Engineer: The target is gamma-glutamylcyclotransferase from Gammaproteobacteria: MALTSDTLVAVYGTLKRGCSNHHLLRKAHWLGRDRLAALALYDLGPYPAVAPAASRKFTPGVQVEIYRVTPGQLLQLDILEDHREHNPAAGLYQRQLRPSRFGPAWVYLYNGALKGQRVVPSGSW

The starting minibinder is: MSEEDREFVLNQMKGFRDLRPNLSNEELYELIIKFAKDSKSMREFLEEYGIKLEELKEVFEEFVQ

Co-folded model of the target and the binder:
Amino acid sequence: MALTSDTLVAVYGTLKRGCSNHHLLRKAHWLGRDRLAALALYDLGPYPAVAPAASRKFTPGVQVEIYRVTPGQLLQLDILEDHREHNPAAGLYQRQLRPSRFGPAWVYLYNGALKGQRVVPSGSW
Amino acid sequence: MSEEDREFVLNQMKGFRDLRPNLSNEELYELIIKFAKDSKSMREFLEEYGIKLEELKEVFEEFVQ
Repeated sequence: MALTSDTLVAVYGTLKRGCSNHHLLRKAHWLGRDRLAALALYDLGPYPAVAPAASRKFTPGVQVEIYRVTPGQLLQLDILEDHREHNPAAGLYQRQLRPSRFGPAWVYLYNGALKGQRVVPSGSW
Repeated sequence: MSEEDREFVLNQMKGFRDLRPNLSNEELYELIIKFAKDSKSMREFLEEYGIKLEELKEVFEEFVQ
């Protein structure tokens, strides 16, 4: 979905405050923290991955920071995450809207293989 | 529906209007319902908060007044 107005993004990994890619959000408006349901966080080593939870019973959800971003900022995030608007499944990540305390927010979900990877129990990276 | 749950639902509706400011009220409602029905995570969210689809319609009607 192409955007012409500001939107919300929920970040859980290297874009968080104090992390290596946060500079892409330094001019974005921080709204607060949330925990997103029906998602699981995996620690792949140098970075995390989030994907839909396989079972609701054993998922803690995912702790996120939520920012309001301009369309230009969202494009920069799409480049970082390799989100491909015309074929979202082909990128490293794809963004999907999820409900949040502040309204629907974009979350970058990992398209790679996670079979056999352990869920981070806290849901926080 | 609690006031907290209602505020949460209203925030989603406001956000969808912001994303699509030019849709008619009927088109916007259809988008919101499609979002609520198509996503497993959205269905699980509604179940967790105890929100029925009929309650979304009531909230939406107040939202667009």

All structures and binding changes here come from computer predictions, not measurements.

Is binding lower or higher after the binder replacements E48->D and Y49->R?

Analyst: Higher, by prediction, so this candidate becomes the template, the design that further replacements build on. Neither original residue, both in helix 3, holds a steady contact. The shorter D48 forms a salt bridge with target R56, while R49 stays unengaged. That charge pairing may explain the gain, though the replacements aren't separated.

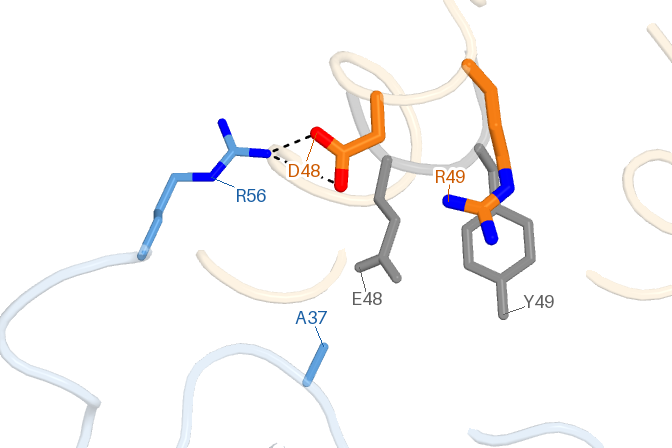
E48->D and Y49->R near target A37 and R56, with old side chains gray, new ones orange and target residues blue. In every panel, a dashed line is a polar contact in that particular model; the description keeps to bonds found in a majority of the models.

Engineer: Would the F35->Y variant bind less well than the template?

Analyst: Yes, far less well in the model. In helix 2, F35 rests against target L97, R98 and P99. With tyrosine, the binder has no reliable placement. Perhaps that snug patch cannot accommodate an added hydroxyl, which needs both room and a polar partner. F35 stays.

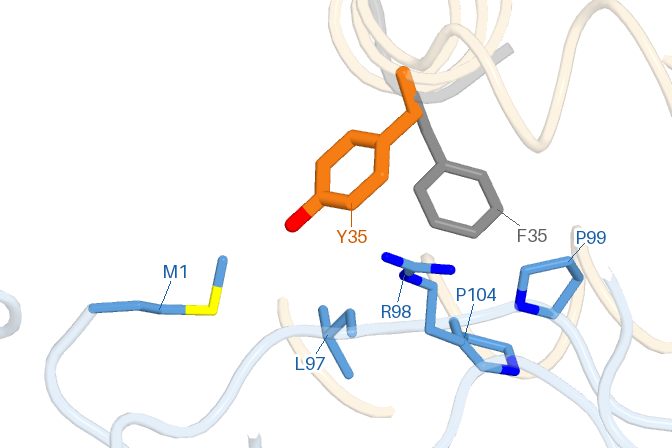
F35->Y overlaid on the template's pose, with target M1, L97, R98, P99 and P104.

Engineer: How's binding affected by F8->Y, G15->Y and S39->Y?

Analyst: Very negatively, the prediction says, so the template stands. In helix 1, F8 lies against target P99, S100 and R101, and G15 grazes target P104. The binder's loop residue S39 skims target R98 and P99. The candidate's binding geometry is uncertain. Large rings at the small positions could crowd the interface, but no single tyrosine can be blamed.

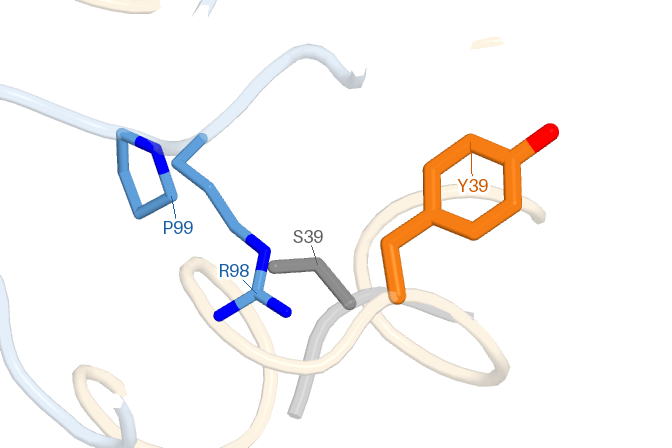
S39->Y overlaid on the template's pose, with target R98 and P99.

Engineer: Do G15->M, S41->N and D48->W strengthen the binder's hold?

Analyst: No, predicted binding gets much weaker, and none is kept. Besides enlarging G15, this candidate removes the charge that pairs with target R56. It also replaces S41 in helix 3, which hydrogen-bonds to the target's A37 backbone and R98 and sits against its P99. No dependable complex emerges, so disruption of those polar links is only a plausible cause.

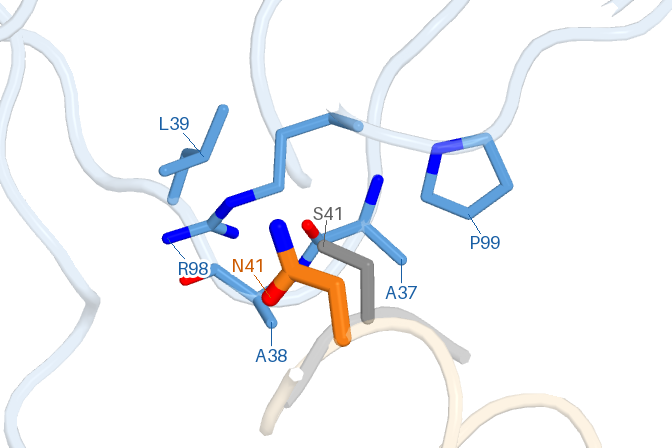
S41->N overlaid on the template's pose, with target A37, A38, L39, R98 and P99.

Engineer: What would you expect from N11->V, Q12->N and D18->N?

Analyst: Expect stronger binding, probably, and this becomes the template. All lie in helix 1. Position 11 trades a hydrogen bond to the target's R101 backbone for packing against its F102, a natural partner for nonpolar valine. N12 keeps glutamine's contacts with target P99, G103 and P104 and its hydrogen bond to the S100 backbone. Position 18 gives up a backbone hydrogen bond to target S5 and now only brushes it. Binder F8 also loses target R101, and binder K40 its hydrogen bond to the target's A53 backbone. The new packing may help outweigh these losses, but the gain belongs to the set.

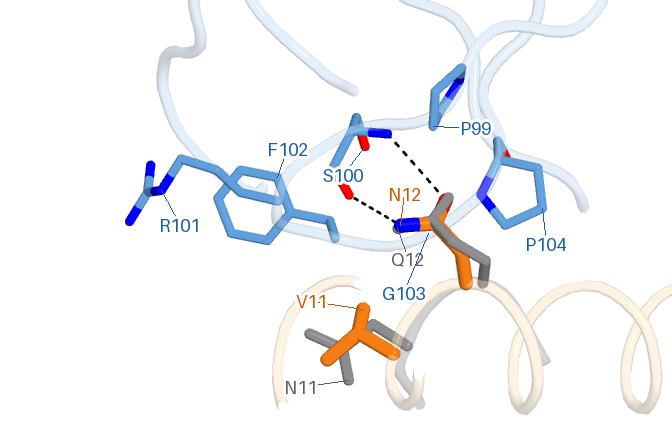
Q12->N and N11->V with target P99, S100, R101, F102, G103 and P104.

Engineer: Tell me plainly whether F8->T, F16->A and K40->M help or harm binding.

Analyst: They harm predicted binding badly and are dropped. In the template, F8 covers target P99 and S100, F16 in helix 1 meets target L97 and P104, and K40 in helix 3 leans on target A38. The candidate can't be placed with confidence. Removing both aromatic rings plausibly strips away important nonpolar surface, though M40 may contribute.

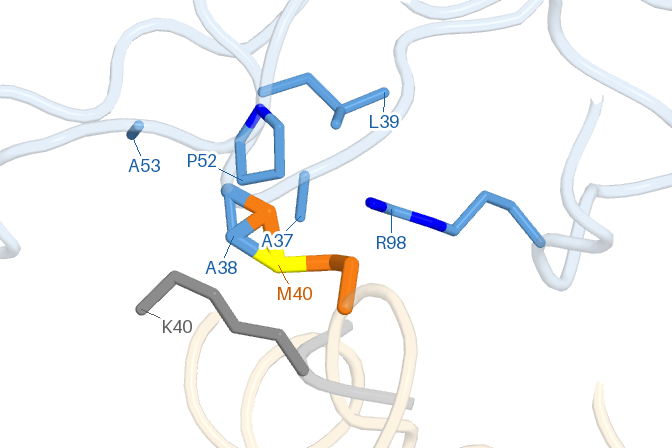
K40->M with target A37, A38, L39, P52, A53 and R98.

Engineer: Is binding lower or higher after N12->T, L19->D and R20->Q?

Analyst: Much lower, as modelled, so the template is unchanged. N12 bonds to the target's S100 backbone, L19 in helix 1 lightly touches a target patch including L97 and P104, and R20 in the following loop grazes target M1. The new contacts are uncertain. Threonine might miss the backbone bond, and aspartate would put a charge beside nonpolar groups.

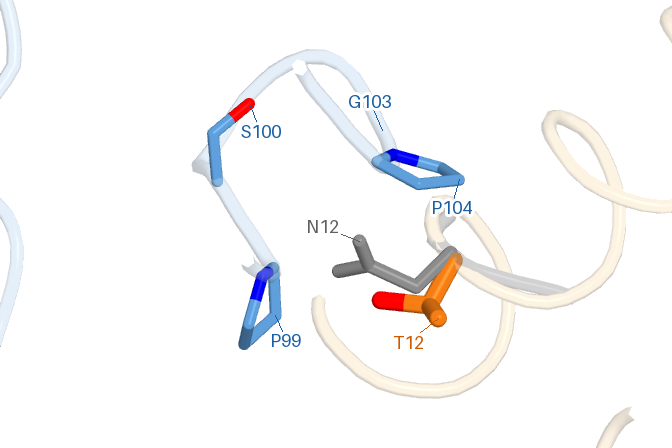
N12->T overlaid on the template's pose, with target P99, S100, G103 and P104.

Engineer: Would the N12->Q variant bind less well than the template?

Analyst: Yes, it is predicted to bind less well, so N12 stays. This reversal isolates position 12 and favors the shorter amide in this setting. The contacts don't explain why: both residues meet target P99, G103 and P104 and bond to the S100 backbone, and binder N18 even gains a backbone hydrogen bond to target S5.

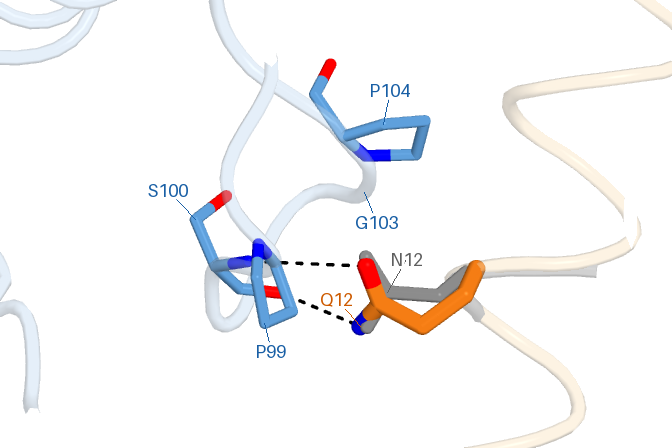
N12->Q with target P99, S100, G103 and P104.

Engineer: How's binding affected by F35->V and S39->N?

Analyst: Negatively, by a wide predicted margin, and neither carries forward. F35's packing against target L97, R98 and P99 disappears with valine, and N39 loses serine's faint touch on target R98 and P99. Binder F16 also comes off target L97. Valine is probably too short to span the patch, although N39 may share the blame.

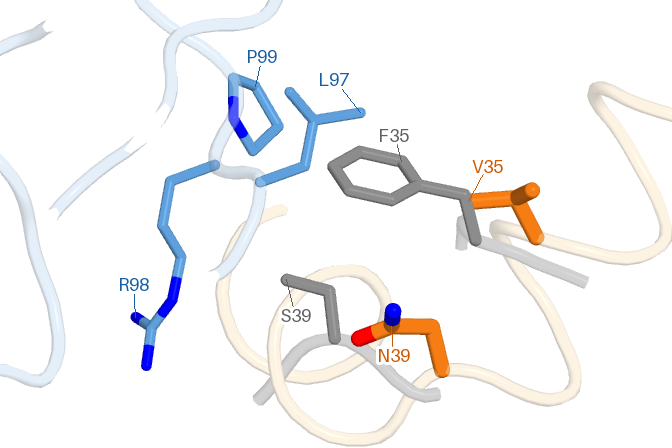
F35->V and S39->N with target L97, R98 and P99.

Engineer: Do L19->T and F35->I strengthen the binder's hold?

Analyst: No, computed binding gets far weaker, and the template remains. Both original residues border target L97, with L19 touching lightly and F35 packed against it. The candidate has no trustworthy bound arrangement. Smaller side chains that branch near the backbone may cover this surface poorly, and they can also suit helices less well.

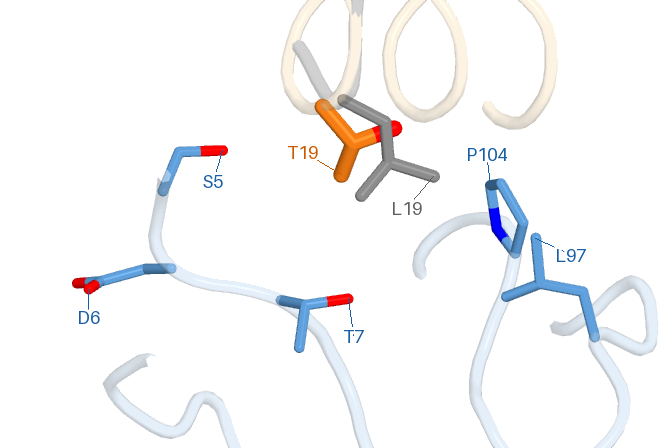
L19->T overlaid on the template's pose, with target S5, D6, T7, L97 and P104.

Engineer: What would you expect if K40->E were applied to the binder?

Analyst: Expect stronger binding, probably. Lysine rests on target A38, whereas glutamate lies against target P52 and forms a salt bridge with target R98. Binder F8 also regains target R101. This replacement stands alone, so it earns the credit, likely because a negative charge complements the nearby arginine. The candidate becomes the template.

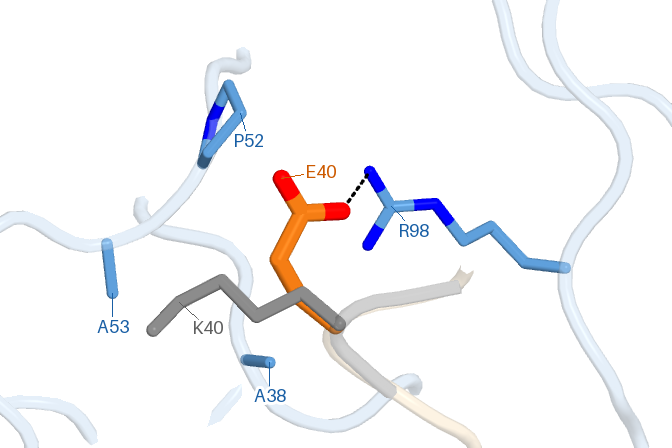
K40->E with target A38, P52, A53 and R98.

Engineer: Tell me plainly whether F8->N, V11->L and S39->D help or harm.

Analyst: They harm modelled binding severely, so none is adopted. In the template, F8 and V11 cover the target stretch from P99 to F102, and S39 just reaches target R98 and P99. The candidate finds no convincing fit. Exchanging the F8 ring for a small polar amide is a plausible cause, but it isn't separated from the other replacements.

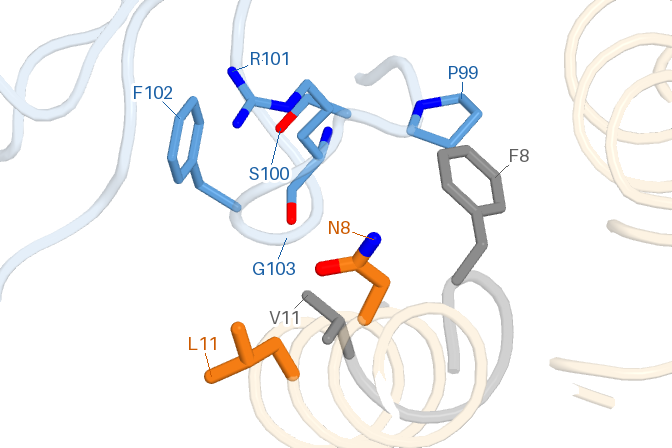
V11->L and F8->N with target P99, S100, R101, F102 and G103.

Engineer: Is binding lower or higher after N12->T and L19->M?

Analyst: Far lower in the prediction, leaving the template as it is. There, L19 now nestles against target L97 while N12 bonds to the target's S100 backbone. How this candidate would sit is unclear. Both candidates carrying T12 fare badly, which suggests threonine fits poorly, but both also alter L19.

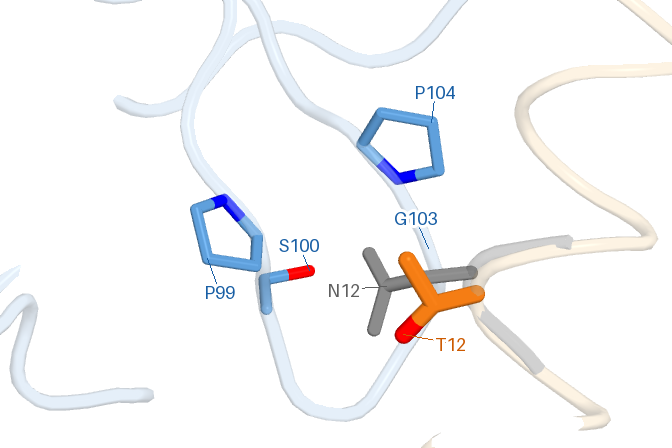
N12->T overlaid on the template's pose, with target P99, S100, G103 and P104.

Engineer: Would the F35->L variant bind less well than the template?

Analyst: Yes, much less well by prediction, so F35 is retained. Leucine fails to keep the ring's contacts with target L97, R98 and P99. The losses spread to helix 3, where E40 parts from target P52 and R98, and S41 loses its bond to the target's A37 backbone. Being nonpolar seems insufficient here; the flat ring may also help seat neighboring parts of the binder.

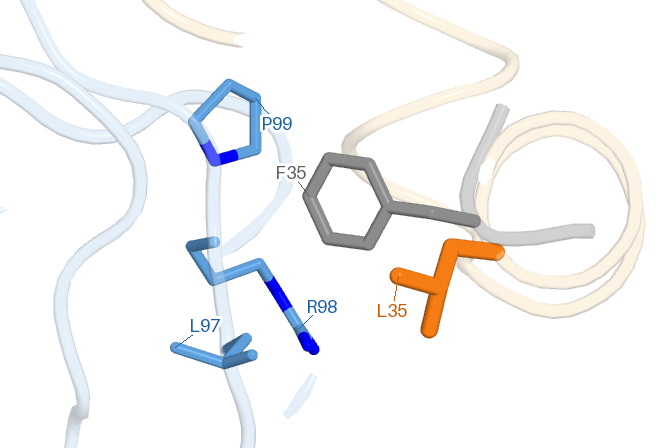
F35->L with target L97, R98 and P99.

Engineer: How's binding affected by G15->W?

Analyst: Very negatively in the model, so G15 stays. Glycine hardly reaches target P104, whereas tryptophan presses on both L97 and P104. Binder F35 also gains target P104, while binder E40 loses target P52. The added packing doesn't explain such a drop, though the bulky ring might shift how the helices sit.

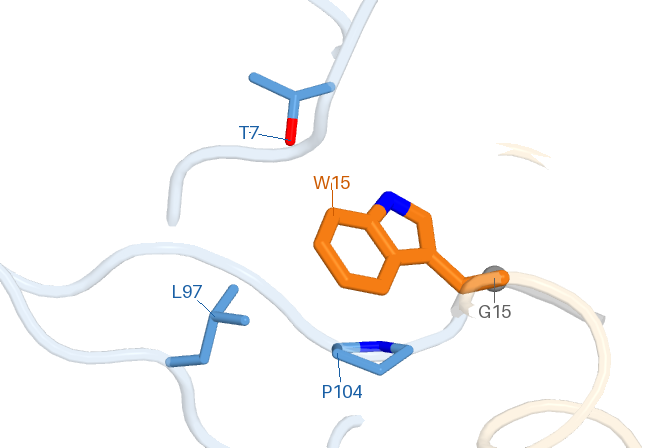
G15->W with target T7, L97 and P104.

Engineer: Do N12->K, F35->W and E44->K strengthen the binder's hold?

Analyst: No, binding is expected to get far weaker, and the template holds. E44 in helix 3 lies against target A38 and R56 and forms a salt bridge with that arginine, which lysine could repel. K12 might lose the bond to the target's S100 backbone, and W35 might overfill the patch at target L97 to P99. Without a credible placement, these remain guesses.

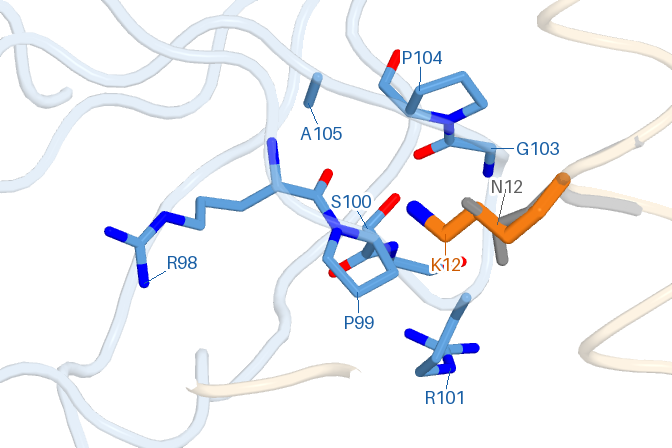
N12->K overlaid on the template's pose, with target R98, P99, S100, R101, G103, P104 and A105.

Engineer: What would you expect from V11->Y and E44->V?

Analyst: Expect much weaker binding, likely, so neither is kept. Where V11 sits against target F102, tyrosine only skims the target from R101 to P104. V44 still touches target R56 but loses the salt bridge and the A38 contact, and binder E40 leaves target P52. Poorer packing and lost charge pairing could both matter.

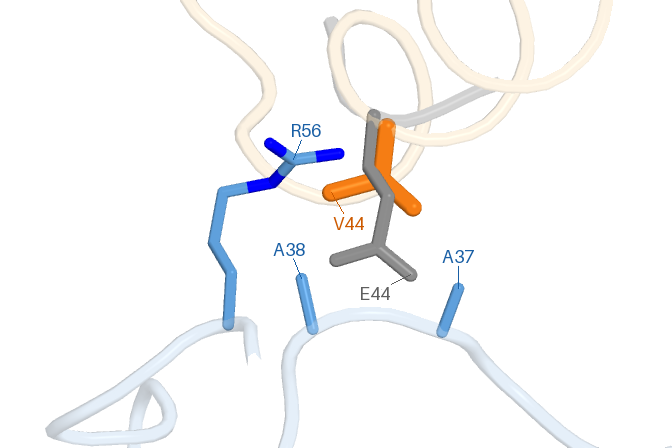
E44->V with target A37, A38 and R56.

Engineer: Which design comes out best overall?

Analyst: The template carrying N11->V, Q12->N, D18->N, K40->E, E48->D and Y49->R. It is predicted to bind far better than the start, with a confidently modelled interface. Its sequence is: MSEEDREFVLVNMKGFRNLRPNLSNEELYELIIKFAKDSESMREFLEDRGIKLEELKEVFEEFVQ

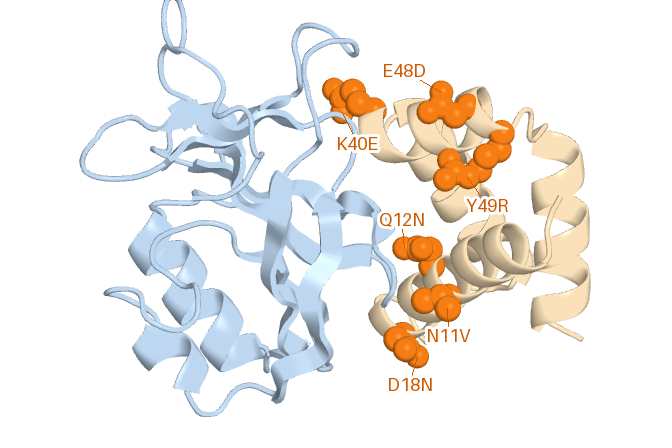
The whole final complex, with the target pale blue, the binder pale orange and side chains that differ from the start as orange spheres.

Engineer: What does this target want from a binder?

Analyst: The predictions favor closely fitted, mostly nonpolar cover over target L97 to P104, supplied by the binder's F8, F16 and F35 rings along with V11, L19 and M42. The evidence is clearest at binder position 35, where phenylalanine far outperforms both tyrosine and leucine. At position 12 they favor a short amide that bonds to the target's S100 backbone, and at 15, glycine over tryptophan.

They also favor acidic side chains on helix 3 facing the target's arginines: E40 toward R98, and E44, E47 and D48 toward R56. Alongside these, the binder's small S41 hydrogen-bonds to target R98 and the A37 backbone.

They disfavor reshaping F35 or adding bulk at G15, even when that bulk adds contacts. Candidates that replace the binder's F8, F16, L19, S39 or S41, enlarge V11, or remove the acids at 44 or 48 also fare poorly, but those replacements come only in combinations, so each warning is less certain.